User: How can a binder cover a mostly greasy, helical protein surface that offers few polar side chains to pair with? The target is an HTH iclR-type domain-containing protein from Caulobacter, and the binder is an 87-residue helical minibinder.

Target: MSAEEILLSDNSQVEVAARLGGEFFIRGVEIVARAHGNDLLKGIIFTAIAVANSEAVPVLASERERRPVSVMSIAGSIGIPYETTRRYVNLLVDEGLCTRMGRRGVVITEAALMRPAMLAAGLETYTSFNRLVAALRRAQYAGLSST

Starting binder: SKSDKEAFSFFFRYFLKIFLLGAFFFNKSSKGFTKEDLEEVLKKAKDVLAEIENSEVTEGQKEVKNAFIIIVKAFIKAIEKMLKELS

Predicted structure:
């Protein structure tokens, strides 16, 4: 492959986007862990429940409109052992972050989204995202400027 | 405002999905990657990308959508490269 072919490839833009995306992900890890008392696994499991609950409705939809998720489905979605996931789901329910919907599984509570730590995490992630966008724009990444 | 709430809701949905994708990847990496692990990560990443690409967006949401597509596509290409190196 000639030097010109290398320069015309997407590899350099892919490497920039991968680095900036990775930095954004690591910042997200810090934010999520802090929102959950520095227990990242708790934060990951809470996030998995929120995502699963929101498959057919907006994330901010009422608790009643959310689709419950089973412990088995949560564990499968994030590649974490069932028993570990079950312990964390019990913890989240005990803390009022989630509620059980019979045998169909769990939903995140509206109160969880309104906690100061959760609101702060939301603002921090949005700020971090705006920095990612600014960095991509400064790198003149064509995906932001093309149709 | 309503426009700001809609933009934030779209952001939050796909931030969470992308965050979980990264978490799944790093959880698998703790023991070294098998080919099967990378294929599973790749499938999940492509599913997330397809969902983002198929989402209906307002003008205020286009930048968010495009930024997420850029980083998810870069992640997919990185995984595909790792798979090629294992074969």
């Amino acid at each position: 492959m000639s030097a010109e072919e290398i320069l015309l490839s997407d590899n350099s833009q892919v490497e920039v986007a991968a680095r900036l995306g990775g930095e954004f992900f690591i910042r997200g890890v810090e934010i999520v862990a802090r929102a959950h008392g520095n227990d990242l696994l708790k934060g990951i499991i809470f996030t998995a429940i929120a995502v699963a609950n929101s498959e057919a409705v907006p994330v901010l939809a009422s608790e009643r409109e959310r689709r419950p998720v089973s412990v088995m489905s949560i564990a499968g979605s994030i590649g974490i052992p069932y028993e570990t996931t079950r312990r964390y789901v019990n913890l989240l329910v005990d803390e009022g972050l989630c509620t059980r919907m019979g045998r169909r599984g769990v939903v995140i509570t509206e109160a969880a989204l309104m906690r100061p730590a959760m609101l702060a995490a939301g603002l921090e992630t949005y700020t971090s995202f705006n920095r990612l966008v600014a960095a991509l724009r400064r790198a003149q990444y064509a995906g932001l400027s093309s149709t | 405002s309503k426009s700001d709430k809609e933009a934030f809701s779209f952001f939050f949905r796909y931030f969470l999905k992308i965050f979980l994708l990264g978490a799944f990847f790093f959880n698998k990496s703790s023991k070294g990657f098998t080919k099967e692990d990378l294929e599973e990560v790749l499938k999940k990443a492509k599913d997330v990308l397809a969902e983002i690409e198929n989402s209906e967006v307002t003008e205020g949401q286009k930048e968010v959508k495009n930024a997420f597509i850029i980083i998810v596509k870069a992640f997919i290409k990185a995984i595909e490269k790792m798979l090629k190196e294992l074969s």

Reply: It has to shield nonpolar surface from water without crowding atoms or stranding polar groups. Every structure and binding outcome discussed here is computed, not measured.

User: What would you expect from mutating the binder's F to V at position 24, E to R at position 51 and I to F at position 70?

Reply: Expect much weaker binding, so the start remains the running best. Binder R51 replaces a like-charge pairing with a salt bridge to target E55, but position 24 loses target S77 and position 70 loses target L144. Poorer packing may outweigh the bridge, though no single mutation can be blamed.

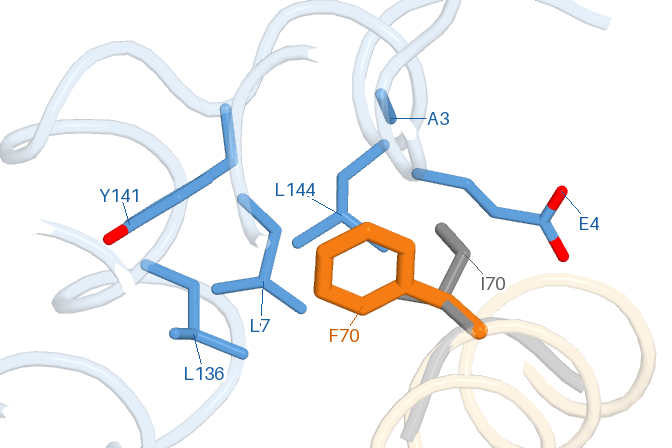
I to F at position 70 near target L136, Y141 and L144, with the old binder overlaid on the new pose (old side chain gray, new orange, target blue). These views use one predicted model apiece and draw its polar contacts as dashes; some don't hold up in repeat predictions, and the text doesn't count them.

User: Does E to Q at position 53 damage the interface?

Reply: No, predicted binding holds. Neither side chain at this helix 2 position touches the target steadily, so the charge probably matters little. The mutation is not kept.

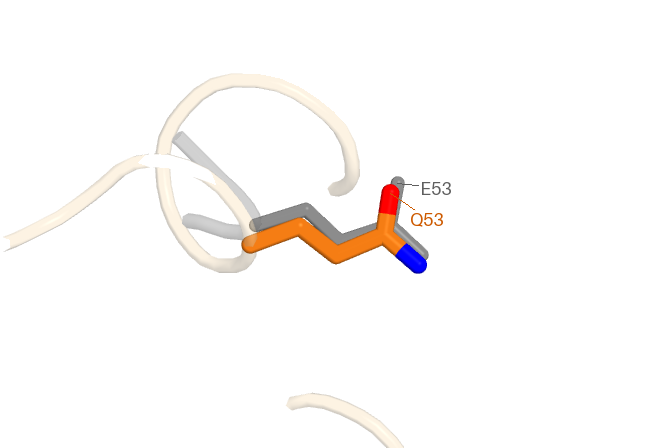
E to Q at position 53, with no target residue nearby.

User: Is F to Y at position 8 an upgrade or a downgrade?

Reply: A predicted upgrade, and the new running best. Both rings lie against target G122 and Y126 from helix 1, while nearby binder F11 gains target F24. The added hydroxyl shows no hydrogen bond to the target, so the contacts don't fully explain the gain.

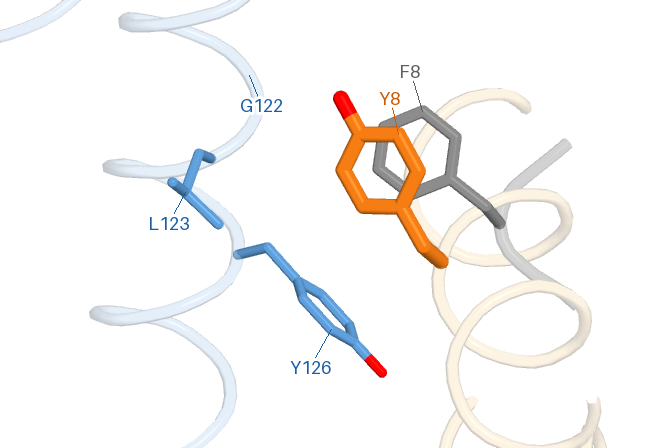
F to Y at position 8, beside target G122, L123 and Y126.

User: Is V to N at position 64 likely to hurt the interaction?

Reply: No, the modelled interaction stays about the same. The polar amide meets target F129 from helix 3 as valine does, suggesting some tolerance here. The running best keeps V64.

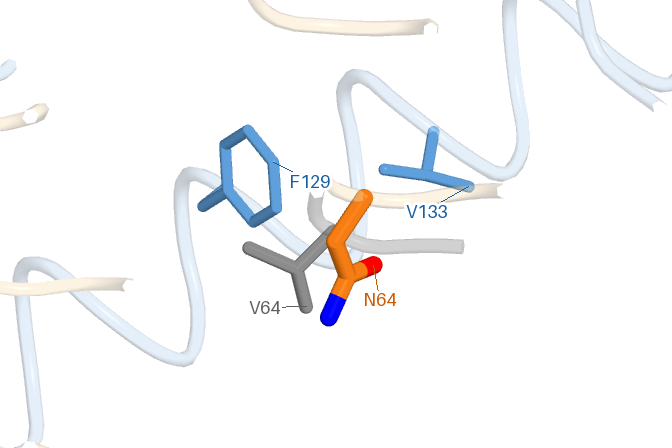
V to N at position 64, beside target F129 and V133.

User: Does A to V at position 23 tend to improve or spoil binding?

Reply: It seems to do neither in the predictions. Valine keeps target I44 and reaches target F25, but binder F19 loses target T47, perhaps offsetting the gain. Alanine stays.

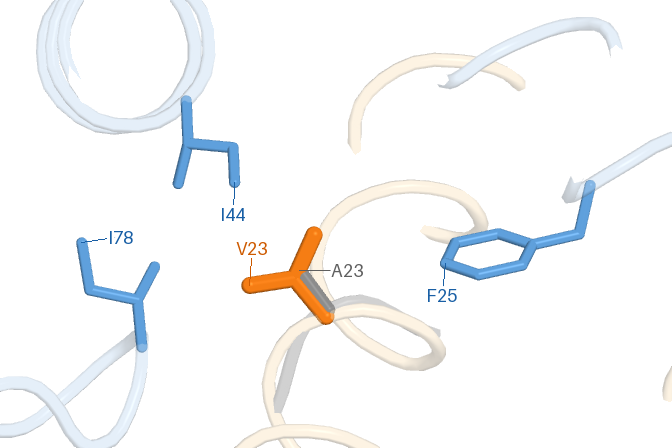
A to V at position 23, near target F25, I44 and I78.

User: What would you expect from N to T at position 27, K to R at position 44 and I to L at position 71?

Reply: Expect roughly unchanged binding. Binder position 27 gives up hydrogen bonds to the backbone of target I78 and G79, while binder R44 bonds to that of target S77. Position 71 keeps target L132 but loses G21. These effects may cancel, and none of the mutations is carried forward.

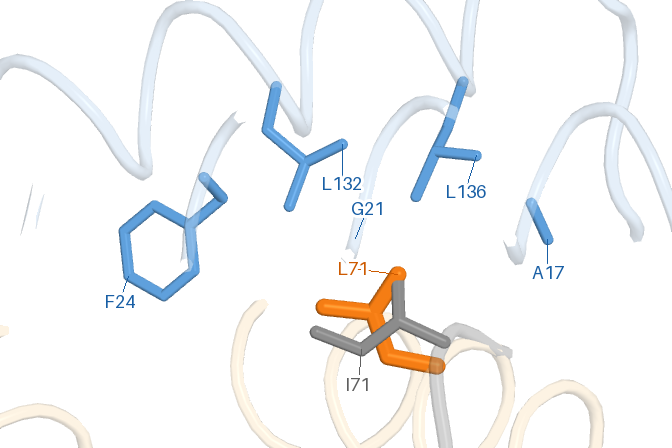
I to L at position 71, near target G21, F24 and L132.

User: Does K to R at position 44 alone damage the interface?

Reply: No, binding is expected to hold. Lysine only grazes target S77, whereas arginine hydrogen-bonds to the backbone of target G76 and S77. Such bonds may merely replace bonds to water. The running best retains K44.

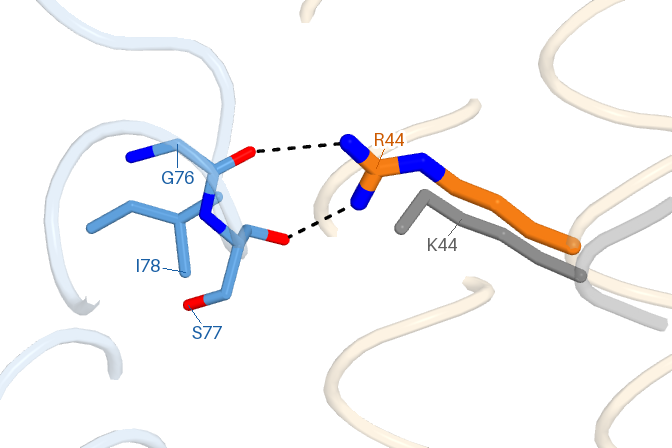
K to R at position 44, beside target G76, S77 and I78.

User: Is a design with F to Y at position 11, V to I at position 41 and K to L at position 77 an upgrade or a downgrade?

Reply: A computed upgrade, and all three mutations join the running best. Binder Y11 preserves the ring's contacts with target F24, T125, Y126 and F129 and adds hydrogen bonding to T125, including its backbone. Binder L77 keeps target V14 and adds L8, nonpolar neighbours that suit leucine. Position 41 has no steady target contact either way. Positions 11 and 77 are plausible contributors, but neither is isolated.

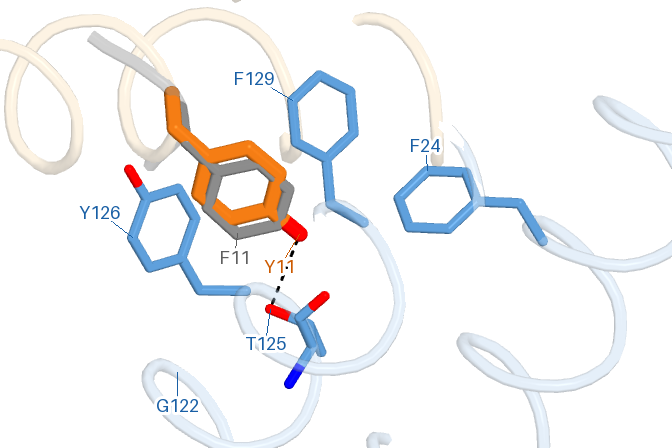
F to Y at position 11, among target F24, T125, Y126 and F129.

User: Is F to L at position 19 likely to hurt?

Reply: Yes, it is predicted to hurt binding, so phenylalanine stays. Leucine still touches target F25, V29, V32 and I44, and even adds T47. The contacts alone don't explain the loss, but the larger ring may fill this hydrophobic patch better.

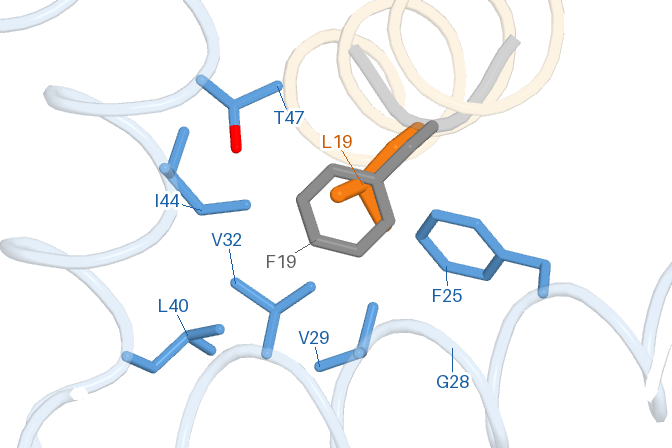
F to L at position 19, among target F25, V29, V32 and I44.

User: Does A to K at position 67 improve or spoil binding?

Reply: It spoils predicted binding badly and is dropped. Alanine sits against target F129. Lysine also reaches target V133 and hydrogen-bonds to N130, but the binder shifts, and its Y8 loses target L123 and Y126. A long, charged side chain probably cannot fit the earlier arrangement.

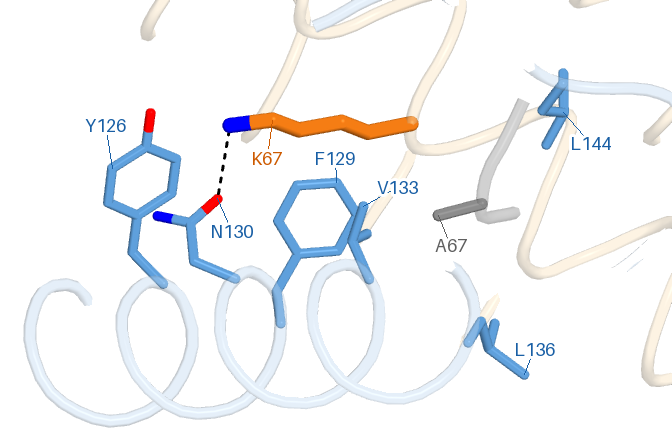
A to K at position 67, near target F129, N130 and V133.

User: What would you expect from N to Y at position 66?

Reply: Expect about the same binding. Asparagine touches target I6 and hydrogen-bonds to the backbone of target G143, while tyrosine simply rests against G143. That bond appears replaceable, but the running best is unchanged.

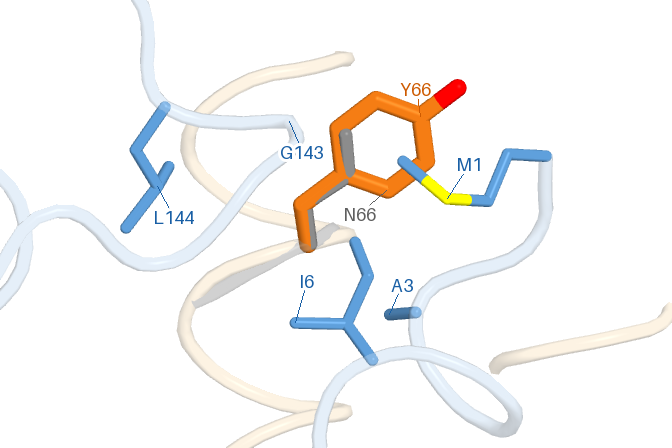
N to Y at position 66, near target I6, G143 and L144.

User: Does L to M at position 77 damage the interface?

Reply: No, modelled binding holds. Methionine, also nonpolar, keeps target V14 but loses L8, suggesting that the L8 contact is not essential. Leucine is retained.

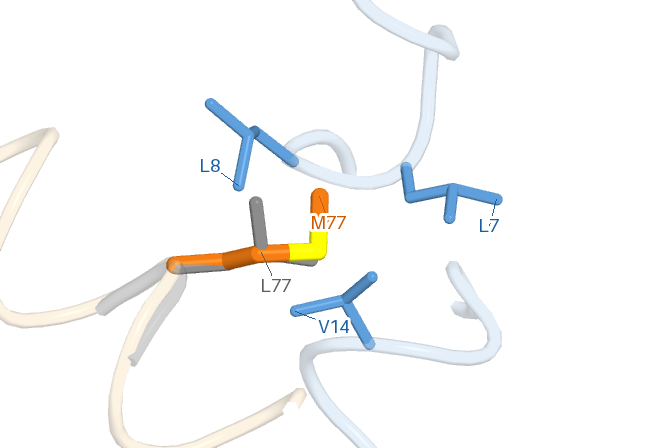
L to M at position 77, near target L7, L8 and V14.

User: Is combining Y to W at position 8, L to E at position 16 and A to E at position 23 an upgrade or a downgrade?

Reply: A large predicted downgrade, and it is discarded. The binder cannot be placed reliably, so its new contacts are unknown. In the running best, Y8 meets target G122, L123 and Y126, binder L16 meets target T47, V51 and V59, and binder A23 meets target I44. Burying carboxylates there is probably costly, though tryptophan's bulk could also contribute.

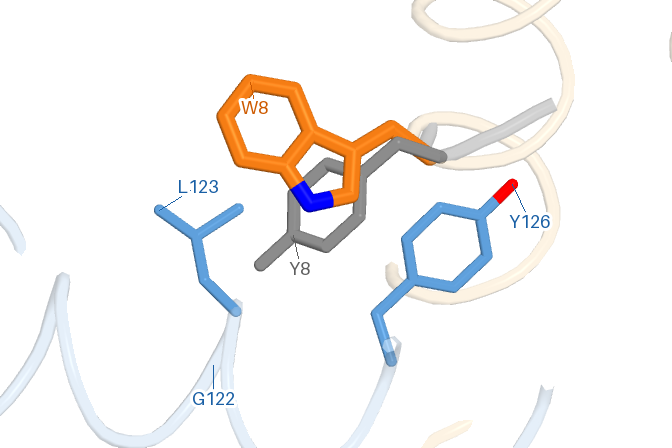
Y to W at position 8 near target G122, L123 and Y126, with the variant overlaid on the earlier pose.

User: Is F to V at position 68 likely to hurt?

Reply: Yes, predicted binding suffers greatly, so F68 stays in the binder. Valine still touches target F129, but binder Y8 loses target G122 and L123, and binder N66 loses contact with target G143. The large ring may brace the wider interface.

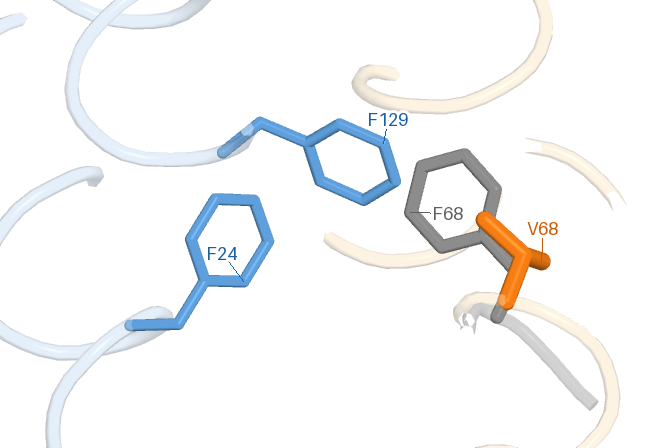
F to V at position 68, beside target F24 and F129.

User: Do F to W at position 12, L to F at position 16 and L to R at position 20 together improve or spoil binding?

Reply: They spoil computed binding severely, and none is kept. Position 12 trades target V59 and L60 for G122, while position 16 adds target A50. Binder R20 keeps target V51 and forms a salt bridge with E55, but loses target T47 and A48. Lost nonpolar packing is a plausible cause, though the mutations' effects cannot be separated.

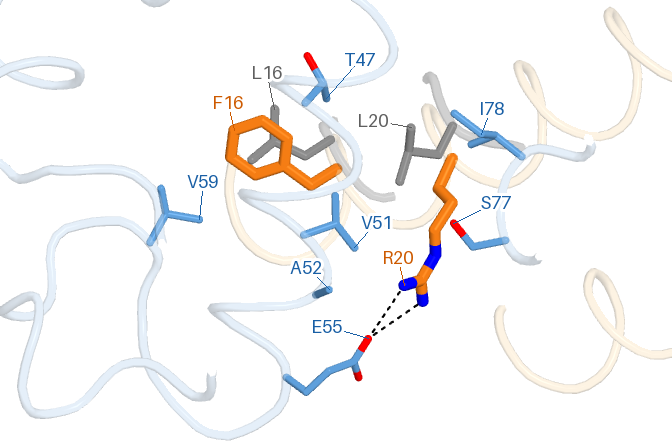
L to R at position 20 and L to F at position 16, near target T47, V51, E55 and V59.

User: What would you expect from S to D at position 3?

Reply: Expect essentially unchanged binding. Neither residue makes lasting target contact, so the added charge probably has little to act on. Serine stays.

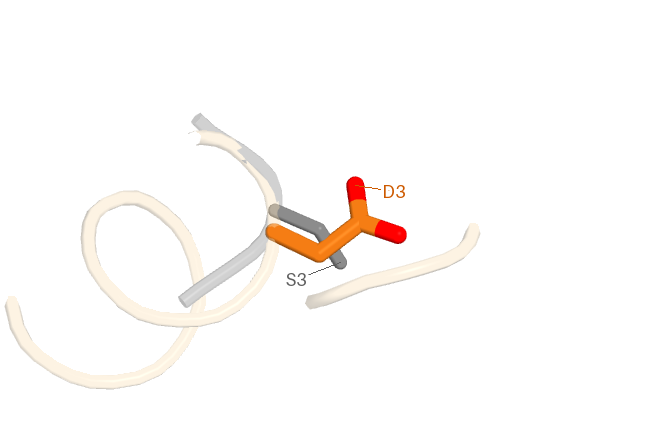
S to D at position 3, with no target residue nearby.

User: Which design is best overall?

Reply: The one carrying F to Y at positions 8 and 11, V to I at position 41 and K to L at position 77. It is predicted to bind far better than the start, with a confidently modelled interface.

Final binder: SKSDKEAYSFYFRYFLKIFLLGAFFFNKSSKGFTKEDLEEILKKAKDVLAEIENSEVTEGQKEVKNAFIIIVKAFILAIEKMLKELS

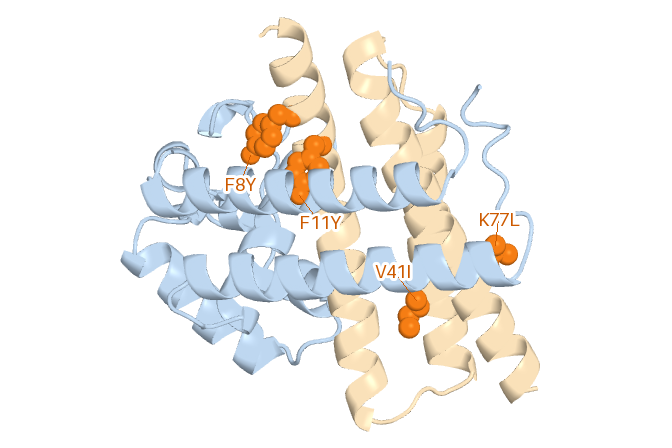
The final complex, with target pale blue, binder pale orange and mutated side chains as orange spheres.

User: What does this target want from a binder?

Reply: The predictions favor a broad hydrophobic face built from binder helices 1 and 3. On helix 1, that means tyrosine at position 8 against target Y126, an aromatic at 11, possibly best as tyrosine bonding to target T125, and phenylalanine at 19. Nonpolar residues at 12, 16, 20 and 23 cover the target from I44 to L60. On helix 3, they favor small A67 and bulky F68 against target F129, and the best design has aliphatic side chains at 70, 71 and 77.

Binder positions 44, 64 and 66 look more tolerant. The predictions argue against shrinking the rings at 19 and 68 or putting lysine at 67. Less certainly, since those mutations come in groups, they also disfavor charges at 16, 20 and 23 and giving up packing for a salt bridge to target E55.